Editing an antibody Fv against a DUF1858 domain-containing protein

The target, a DUF1858 domain-containing protein from Lactobacillales, had this sequence: MIQIKATTSVYDLVQAYPEIREIMVGIGFTKIAEPGMLNSVGRFVDLTKGARLMGIPFSTIQEAFAQAGYEVITDDK

The starting antibody Fv was: VH: EVQLEQSGAELMKPGASVKISCKATGYTITYSFVEWIKQRPGHSLEWIGEIFQQFGEPYYNEKVKGKVTFTADASSNTAYMQLSSLTSEDSAVYYCARDKSGIDYWGQGTTLTVSS VL: DIELTQSPATLSVTPGDSVSLSCRASQSEFSVFHWYQQKSHESPRLLIKYAKTLESGIPSRFSGSGSGTDFTLSINSVETEDFGVYFCQQEAKTPSTFGGGTKLDIK

Predicted starting complex, target first:
């Protein structure tokens, strides 16, 4: 599984892994996945903050990302 | 240098309304989460809610629904919290804060006293 | 709402002692969980983010551990500047909530 940090901005995640945008849309991250919003607000929001903005439990994100081969991790140092 | 400067202490009567300001320097307040947090004397911190102006509508804790309104103004780089229909239960210190990966910057707090 | 229960409510120690402060969540969520220090007449200060990550500028004697429902803040060799109240916070589920606090007092 590909590991992604919970603190990486949504913009940077989609730049690194373009399919993440479609995963986000599929779980309800529709507003922040819009190109204009992604290029602006998305630079200042990680997955945890995005979940808060959309009112989605973070576990929903973890499950959907895991099904697509991504593991969300914390920055343990 | 990031700073959040809040408006001064308020002494109010029951039933009144008050608006607390939170001016940011060192970053653009409308491109960040602004948290509002209440602390009554001898009590823990209570999350009131948050606003990310560039994203959209504020989120309010259900416990304060109808009591508070958040706004933010990009030109003055200032966020606001308005409290209405004040009661003695609203007497507290109110903080605005920036939330990035945790709440890394806090305003100095605004003391609100509501007495008859 | 996720309820956070901190224990003990007060902890009296001598400088140089090592201590652990507990925070227990009513539900298990991803570790969007933070620790704050609040000294008398001051605003809170972020110490630990995401349960285990030390915030920049915070002394290395502070550390965080735990996952699921049980989280611990440890202070290795308490210094006089460490006395105050410590709060835990979860941001995994809306509304965000704080624990009741642990007061760290000088013995």
């Amino acid at each position: 599984m590909i590991q992604i940090k919970a603190t990486t901005s949504v913009y940077d995640l989609v730049q690194a892994y373009p399919e993440i945008r479609e995963i986000m849309v599929g779980i309800g991250f529709t507003k922040i996945a819009e190109p204009g919003m992604l290029n602006s607000v998305g630079r200042f929001v990680d997955l945890t903050k995005g979940a808060r903005l959309m009112g989605i439990p973070f576990s929903t994100i973890q499950e959907a990302f895991a099904q697509a081969g991504y593991e969300v991790i914390t920055d343990d140092k | 240098e990031v700073q959040l400067e809040q408006s001064g202490a308020e002494l109010m009567k029951p039933g009144a309304s008050v608006k607390i300001s939170c001016k940011a320097t060192g970053y653009t307040i409308t491109y960040s989460f602004v948290e509002w947090i209440k602390q009554r004397p001898g009590h823990s911190l209570e999350w009131i809610g948050e606003i990310f102006q560039q994203f959209g509508e504020p989120y309010y804790n259900e416990k304060v629904k109808g009591k508070v309104t958040f706004t933010a103004d990009a030109s003055s780089n200032t966020a606001y919290m308005q409290l209405s229909s004040l009661t003695s239960e609203d007497s507290a210190v109110y903080y605005c804060a920036r939330d990035k990966s945790g709440i890394d910057y806090w305003g100095q707090g605004t003391t609100l006293t509501v007495s008859s | 709402d996720i309820e956070l229960t901190q224990s003990p409510a007060t902890l009296s120690v001598t400088p140089g002692d090592s201590v652990s402060l507990s925070c227990r969540a009513s539900q298990s969520e991803f570790s969007v969980f933070h620790w704050y220090q609040q000294k008398s007449h001051e605003s809170p200060r972020l110490l630990i983010k995401y349960a285990k990550t030390l915030e920049s500028g915070i002394p290395s004697r502070f550390s965080g551990s735990g996952s699921g429902t049980d989280f611990t803040l440890s202070i290795n060799s308490v210094e006089t500047e460490d006395f105050g109240v410590y709060f835990c916070q979860q941001e995994a589920k809306t509304p965000s909530t704080f624990g009741g606090g642990t007061k760290l007092d000088i013995k």

The site included the target's helical residues K31, M37, S40, V41, F44, T48, K49, R52, L53 and F58, and its loop residues A6, T7, V45, D46 and T74 to D76. It offered hydrophobic surface alongside both positive and negative charges.

Binder residues below always carry VH or VL, and residues without a chain name belong to the target. Numbering is sequential along each chain and follows no antibody scheme. All structures, and all verdicts on whether binding rose, fell or held, were computed rather than measured.

Candidate 1. The edit VH Y31F removed the hydroxyl from a CDR-H1 tyrosine that lay against F44. For this variant, the predicted affinity held about steady. The phenylalanine kept F44 and added S40, while VL F30 picked up T48. The ring therefore seemed sufficient here, but the starting design remained the best design so far.

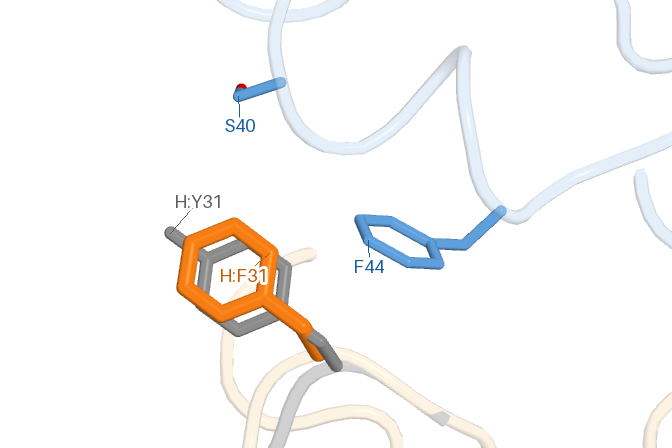
VH Y31F is shown near S40 and F44, with the old side chain in gray, the new one in orange and target residues in blue. Dashes in these pictures mark polar contacts in a single prediction; some don't hold up in repeat predictions, and the text doesn't count them.

Candidate 2. This combined VH D99N/G102F with VL Y50E. In CDR-H3, VH D99 formed salt bridges with K49 and R52, and VH G102 grazed K49. In CDR-L2, VL Y50 packed against A6, T7, T48 and T74 and hydrogen-bonded to D46 and T48. The prediction classed the combination as affinity-reducing, and it was dropped. The asparagine kept only a hydrogen bond to K49, and the phenylalanine found no lasting partner. The glutamate paired with K5 and held T7 but gave up the tyrosine's other contacts. Lost charge pairing and lost aromatic packing were both plausible causes.

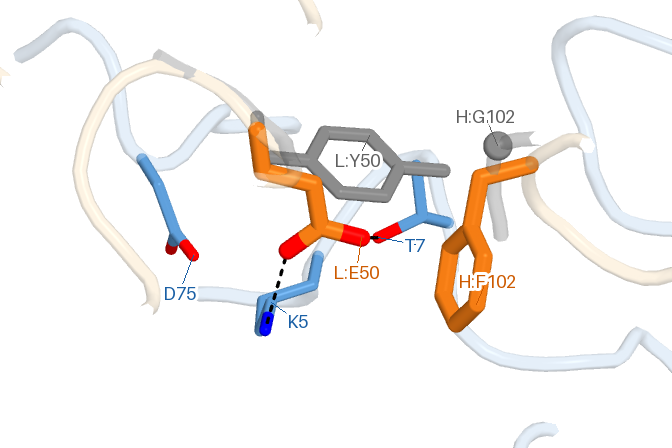
VL Y50E and VH G102F are shown with K5, T7 and D75, the old binder laid onto the new pose.

Candidate 3. VL F30W enlarged a CDR-L1 ring that rested on A6, F58, Q62, V72 and T74. Our model estimated that binding barely changed, and the edit was not kept. Tryptophan retained F58, Q62 and T74 but left A6 and V72. This patch apparently accepted either aromatic, with no reward for extra size.

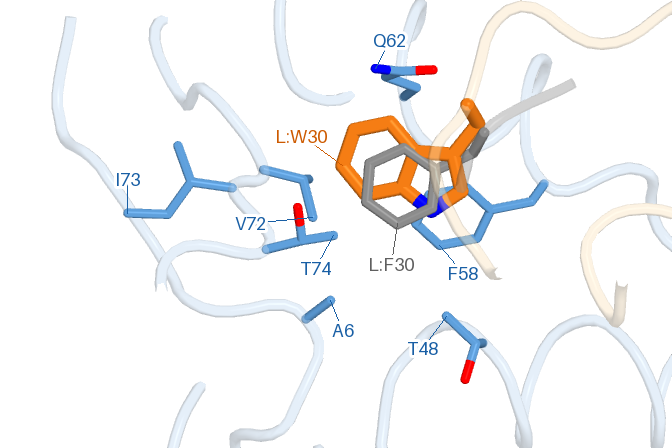
VL F30W is shown among A6, F58, Q62, V72 and T74.

Candidate 4. VL T53Y replaced a CDR-L2 threonine that only brushed D75 and D76. The variant's predicted affinity declined, so the threonine stayed. The tyrosine packed against D75. A large ring may have been a poor match for that acidic loop, though the contacts alone did not explain the loss.

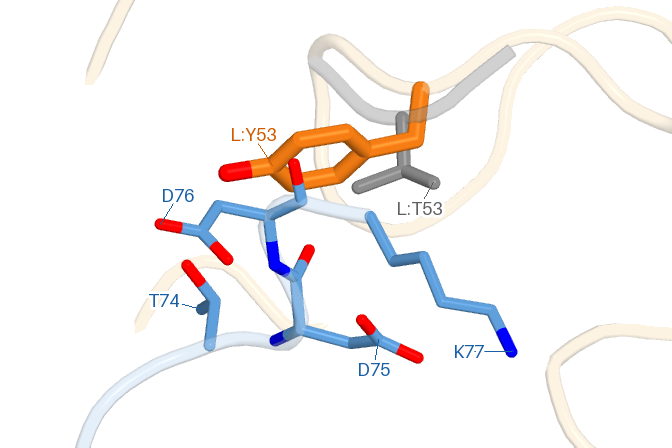
VL T53Y is shown beside T74, D75, D76 and K77.

Candidate 5. The edits were VH E35D/F55P and VL E91P. VH E35 formed a salt bridge with R52, and VL E91 paired with both K49 and R52. VH F55, in CDR-H2, covered K31, V41, L53 and M54 and made a backbone hydrogen bond to K31. The computed verdict was strongly affinity-reducing, and the set was discarded. No reliable pose emerged, so new contacts could not be read. Shortening one acid, removing another and constraining two loops with proline could each have contributed.

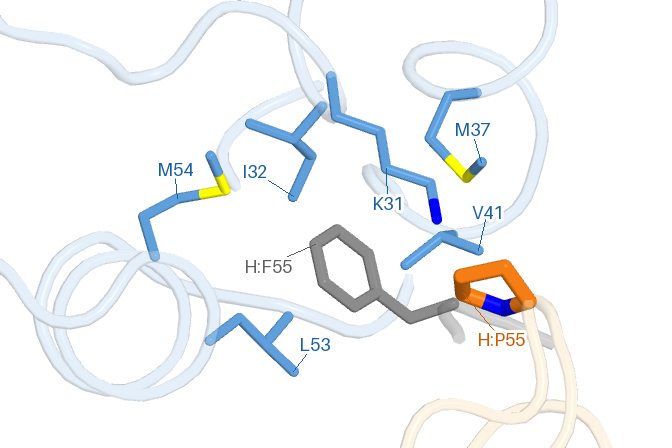
VH F55P is shown near K31, V41, L53 and M54, the variant laid onto the earlier design's pose.

Candidate 6. VH K100S shortened a CDR-H3 lysine that made only glancing contact with D46 and K49. The model put binding at about the same level, and the lysine was retained. The serine's backbone hydrogen-bonded to K49, while VL Y50 lost its bond to D46. These changes may have offset each other.

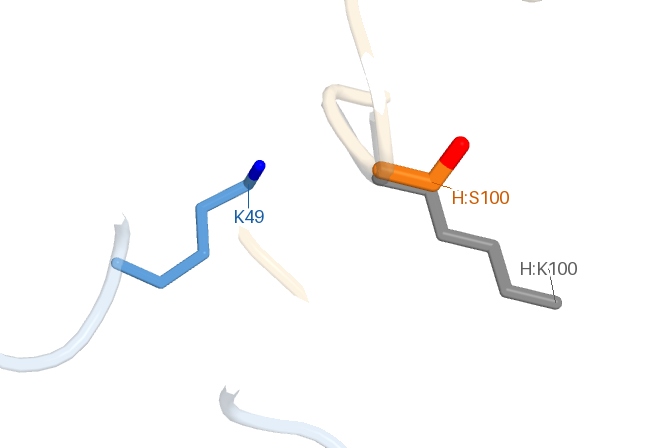
VH K100S is shown next to K49.

Candidate 7. This joined VH F33Y/G102L to VL Y50W. VH F33, in CDR-H1, lay on K49 and L53, VH G102 skimmed K49, and VL Y50 both packed and hydrogen-bonded around T48. Predicted affinity fell for this variant, leaving the starting design in place. The new tyrosine kept the phenylalanine's partners, and the leucine made no steady contact. The tryptophan still covered T7, T48 and T74 but lacked the hydrogen bonds to D46 and T48. Those bonds had also vanished in candidate 2, suggesting that they mattered, although both candidates replaced VH G102 too.

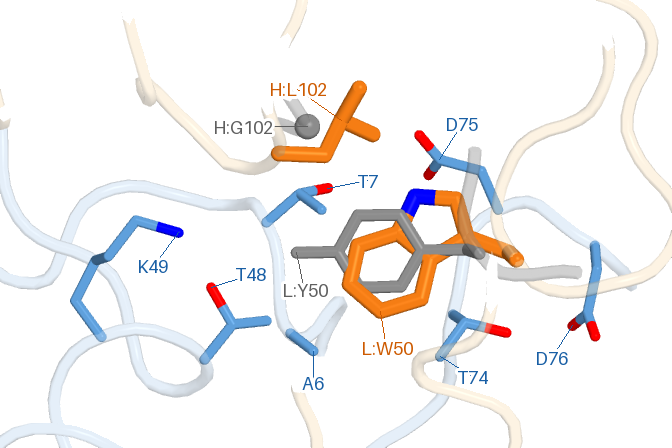
VL Y50W and VH G102L are shown with T7, T48, K49 and T74.

Candidate 8. VL A92E put an acid in CDR-L3, where the alanine had just reached F58. The edit was predicted to be affinity-enhancing, and this became the best design so far. The glutamate itself held no steady contact. Elsewhere, VH S32 and VH K100 settled against F44 and VH F52 reached L53, while VH F55 left V41. A small shift in pose, or longer-range attraction to K49 and R52, might have been responsible, but no direct contact explained the gain.

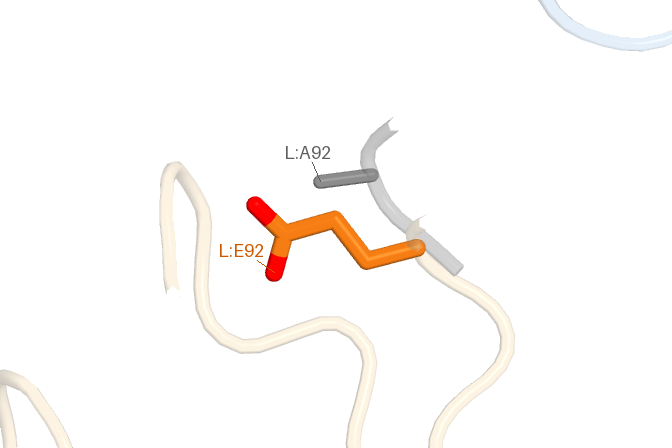
VL A92E is shown with no target residue close enough to be drawn.

Candidate 9. VL V32S, made on the design now carrying VL A92E, replaced a CDR-L1 valine that packed against T48. Our model estimated that it diminished binding, and it was set aside. The serine hardly reached T48. VH S32 and VH K100 lost F44 and VH S101 lost T7, although VH F52 gained F44. The valine's small hydrophobic contact probably helped seat the wider interface.

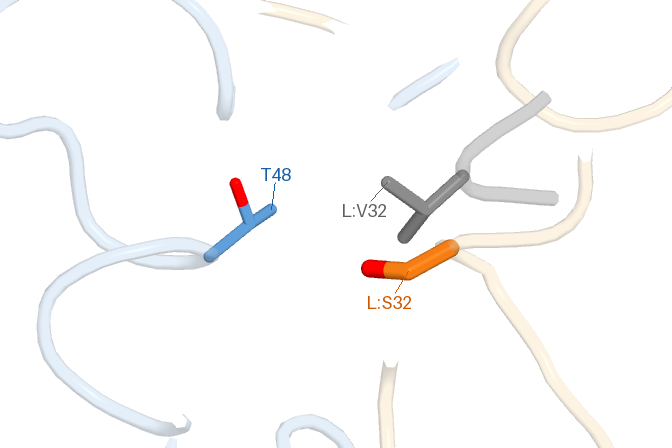
VL V32S is shown beside T48.

Candidate 10. VL T53I changed the CDR-L2 threonine, which at this stage barely met D75. The variant's predicted affinity improved, and the edit was carried forward with VL A92E. Isoleucine packed against T7 and T74, and VH Y27 gained F44, though VH F55 lost its backbone bond to K31. Isoleucine branches like threonine but offers more nonpolar surface. It probably fitted against the two target threonines in a way that the bulkier tyrosine of candidate 4 had not.

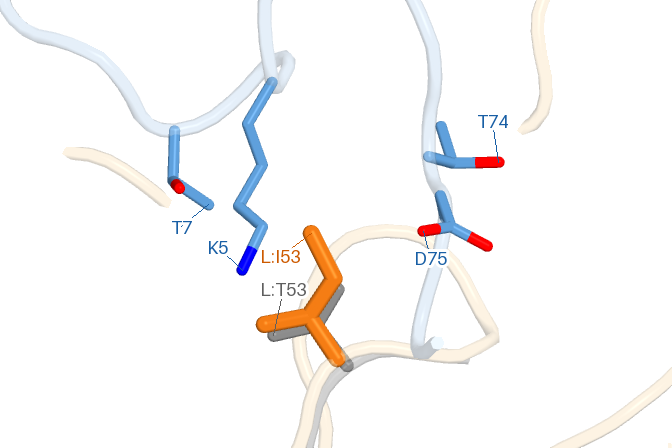
VL T53I is shown with K5, T7, T74 and D75.

Candidate 11. VH F33L/F55Y and VL F30L each replaced a phenylalanine. VH F33 lay on K49 and L53; VH F55 on K31, I32, M37, V41, L53 and M54; and VL F30 on A6, T48, F58, V72 and T74. The calculation marked the set as affinity-reducing, and none of it was kept. VH L33 held only K49, and VL L30 had no stable contact. VH Y55 regained the backbone bond to K31 but left M37, V41 and M54. Hydrophobic coverage shrank at every edited position, which likely outweighed the new polar contacts, including a salt bridge from VH E35 to R52.

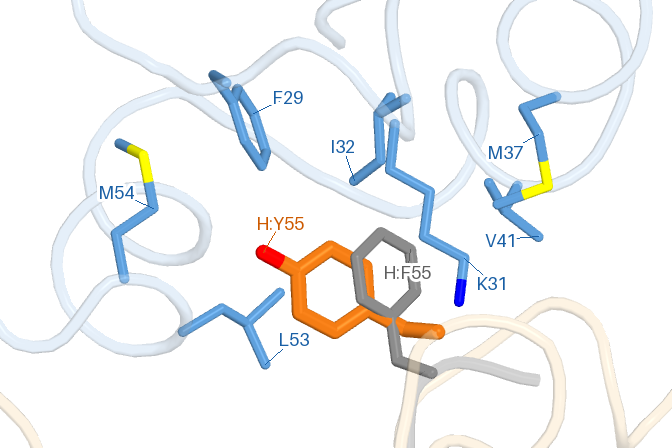
VH F55Y is shown among K31, I32, M37, V41, L53 and M54.

Candidate 12. This paired VH Q54A with VL F30W/K52R. VH Q54 lightly touched K31, M37 and V41, VL F30 covered the patch around F58, and VL K52 brushed T74 and D76. The model predicted weaker binding, so the best design so far stood. The alanine remained marginal, the tryptophan packed only on F58 and Q62, and the arginine hydrogen-bonded to T74. VH Y27 lost F44. Tryptophan alone had been tolerated in candidate 3, on an earlier design, so the loss could not be assigned simply to it.

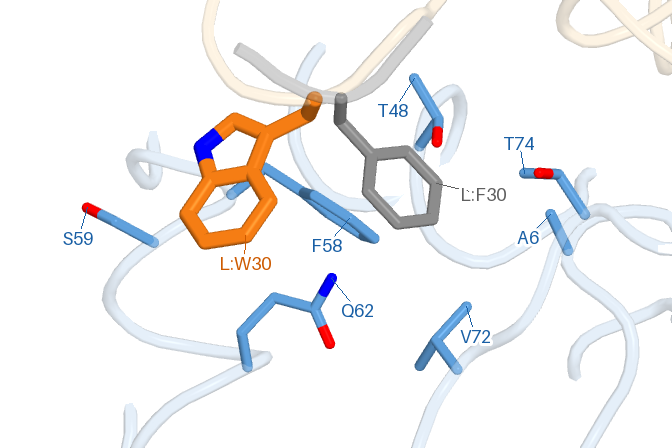
VL F30W is shown with A6, T48, F58, Q62 and T74.

Candidate 13. The edits were VH Y31F and VL S31R/T94Q. VH Y31 now rested on S40, VL S31 had no steady partner, and VL T94 grazed R52. For this variant, the computed affinity rose, and all three edits joined the best design so far. The phenylalanine spanned S40, V41 and F44, the arginine hydrogen-bonded to T74, and the glutamine packed along R52. VH F33 also gained R52, VH R98 gained F44, and the backbone of VH Q54 bonded to K31. Longer VL side chains plausibly reached surface that the short ones had missed. VH Y31F had made little difference alone in candidate 1, and no single edit could be credited.

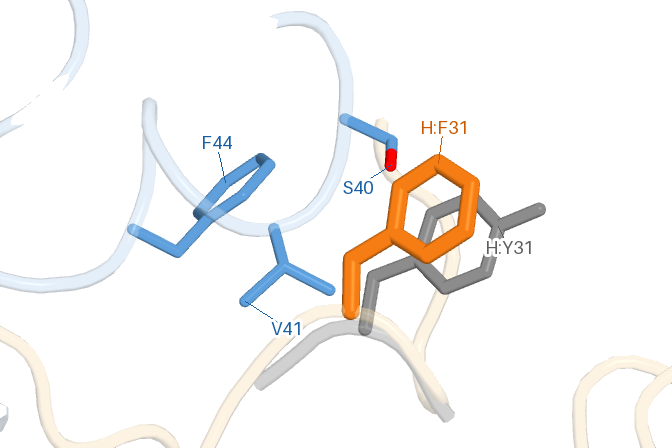
VH Y31F is shown against S40, V41 and F44.

Candidate 14. This combined VH D99V/S101R with VL K52R. VH D99 paired with K49 and R52, VH S101 touched T7 and hydrogen-bonded to D46, and VL K52 now formed a salt bridge with D75. The prediction was sharply affinity-reducing, and the edits were rejected. The model found no dependable pose. Removing an acid and adding a bulky positive side chain near K49 and R52 was a likely cause, consistent with candidate 2, though neither candidate isolated VH D99.

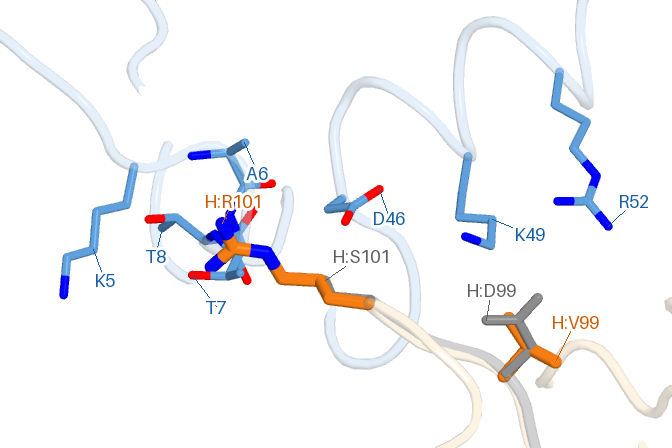
VH S101R and VH D99V are shown near T7, D46, K49 and R52, the variant laid onto the earlier design's pose.

Candidate 15. VL V32L lengthened the valine that sat against T48. Our model estimated a large drop in binding, and the valine stayed. Leucine reached K49 as well as T48, but VH D99 lost its packing on K49 and its salt bridge to R52, and VH F33 lost R52. The larger side chain probably crowded the charged center. Together with candidate 9, this suggested a space closely matched to valine.

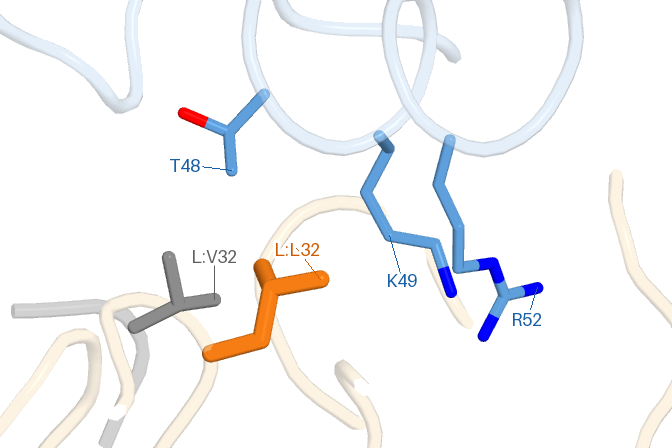
VL V32L is shown with T48, K49 and R52.

Candidate 16. VH E57N neutralized a CDR-H2 glutamate that had no steady target contact. Predicted affinity was essentially unchanged, and the edit was not adopted. The asparagine made no lasting contact either, as expected for a position outside the interface.

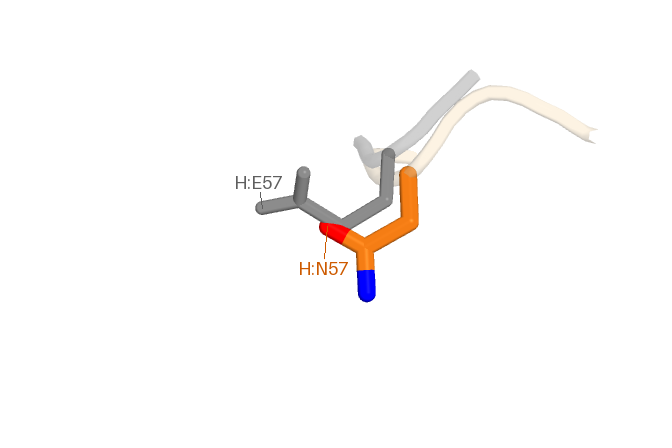
VH E57N is shown with no target residue near enough to be drawn.

The best design overall was candidate 13, carrying VH Y31F and VL S31R/T53I/A92E/T94Q. It was predicted to bind far better than the starting design, with a confidently modelled interface.

Its sequence was: VH: EVQLEQSGAELMKPGASVKISCKATGYTITFSFVEWIKQRPGHSLEWIGEIFQQFGEPYYNEKVKGKVTFTADASSNTAYMQLSSLTSEDSAVYYCARDKSGIDYWGQGTTLTVSS VL: DIELTQSPATLSVTPGDSVSLSCRASQSEFRVFHWYQQKSHESPRLLIKYAKILESGIPSRFSGSGSGTDFTLSINSVETEDFGVYFCQQEEKQPSTFGGGTKLDIK

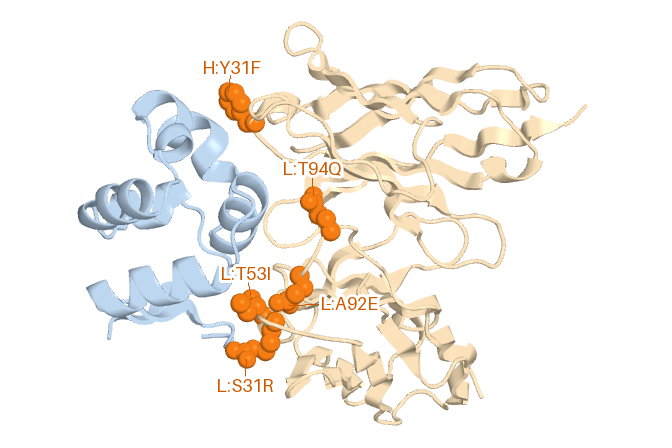
The whole final complex is shown with the target in pale blue, the binder in pale orange and the side chains that differ from the start as orange spheres.

The predictions favored a binder that met K49 and R52 with acids, supplied by VH D99 and VL E91, with VH E50 also pairing with R52. Around that center they favored aromatic rings: VH F31, VH F33, VH F52 and VH F55 over the surface formed by V41, F44 and L53, and VL F30 against F58. VL Y50 provided both packing and hydrogen bonds near D46 and T48. Support for these residues came mostly from contacts and combined edits.

Single edits gave the clearest preferences: valine at VL 32 beside T48, isoleucine at VL 53 against T7 and T74, and glutamate at VL 92, for reasons the contacts left open. Longer polar side chains at VL 31 and VL 94 were favored as part of a group. The predictions argued against shrinking or enlarging VL V32 and against tyrosine at VL 53. They also disfavored combinations that removed the central acids, traded interface rings for leucine or proline, or replaced VL Y50 while adding bulk at VH G102.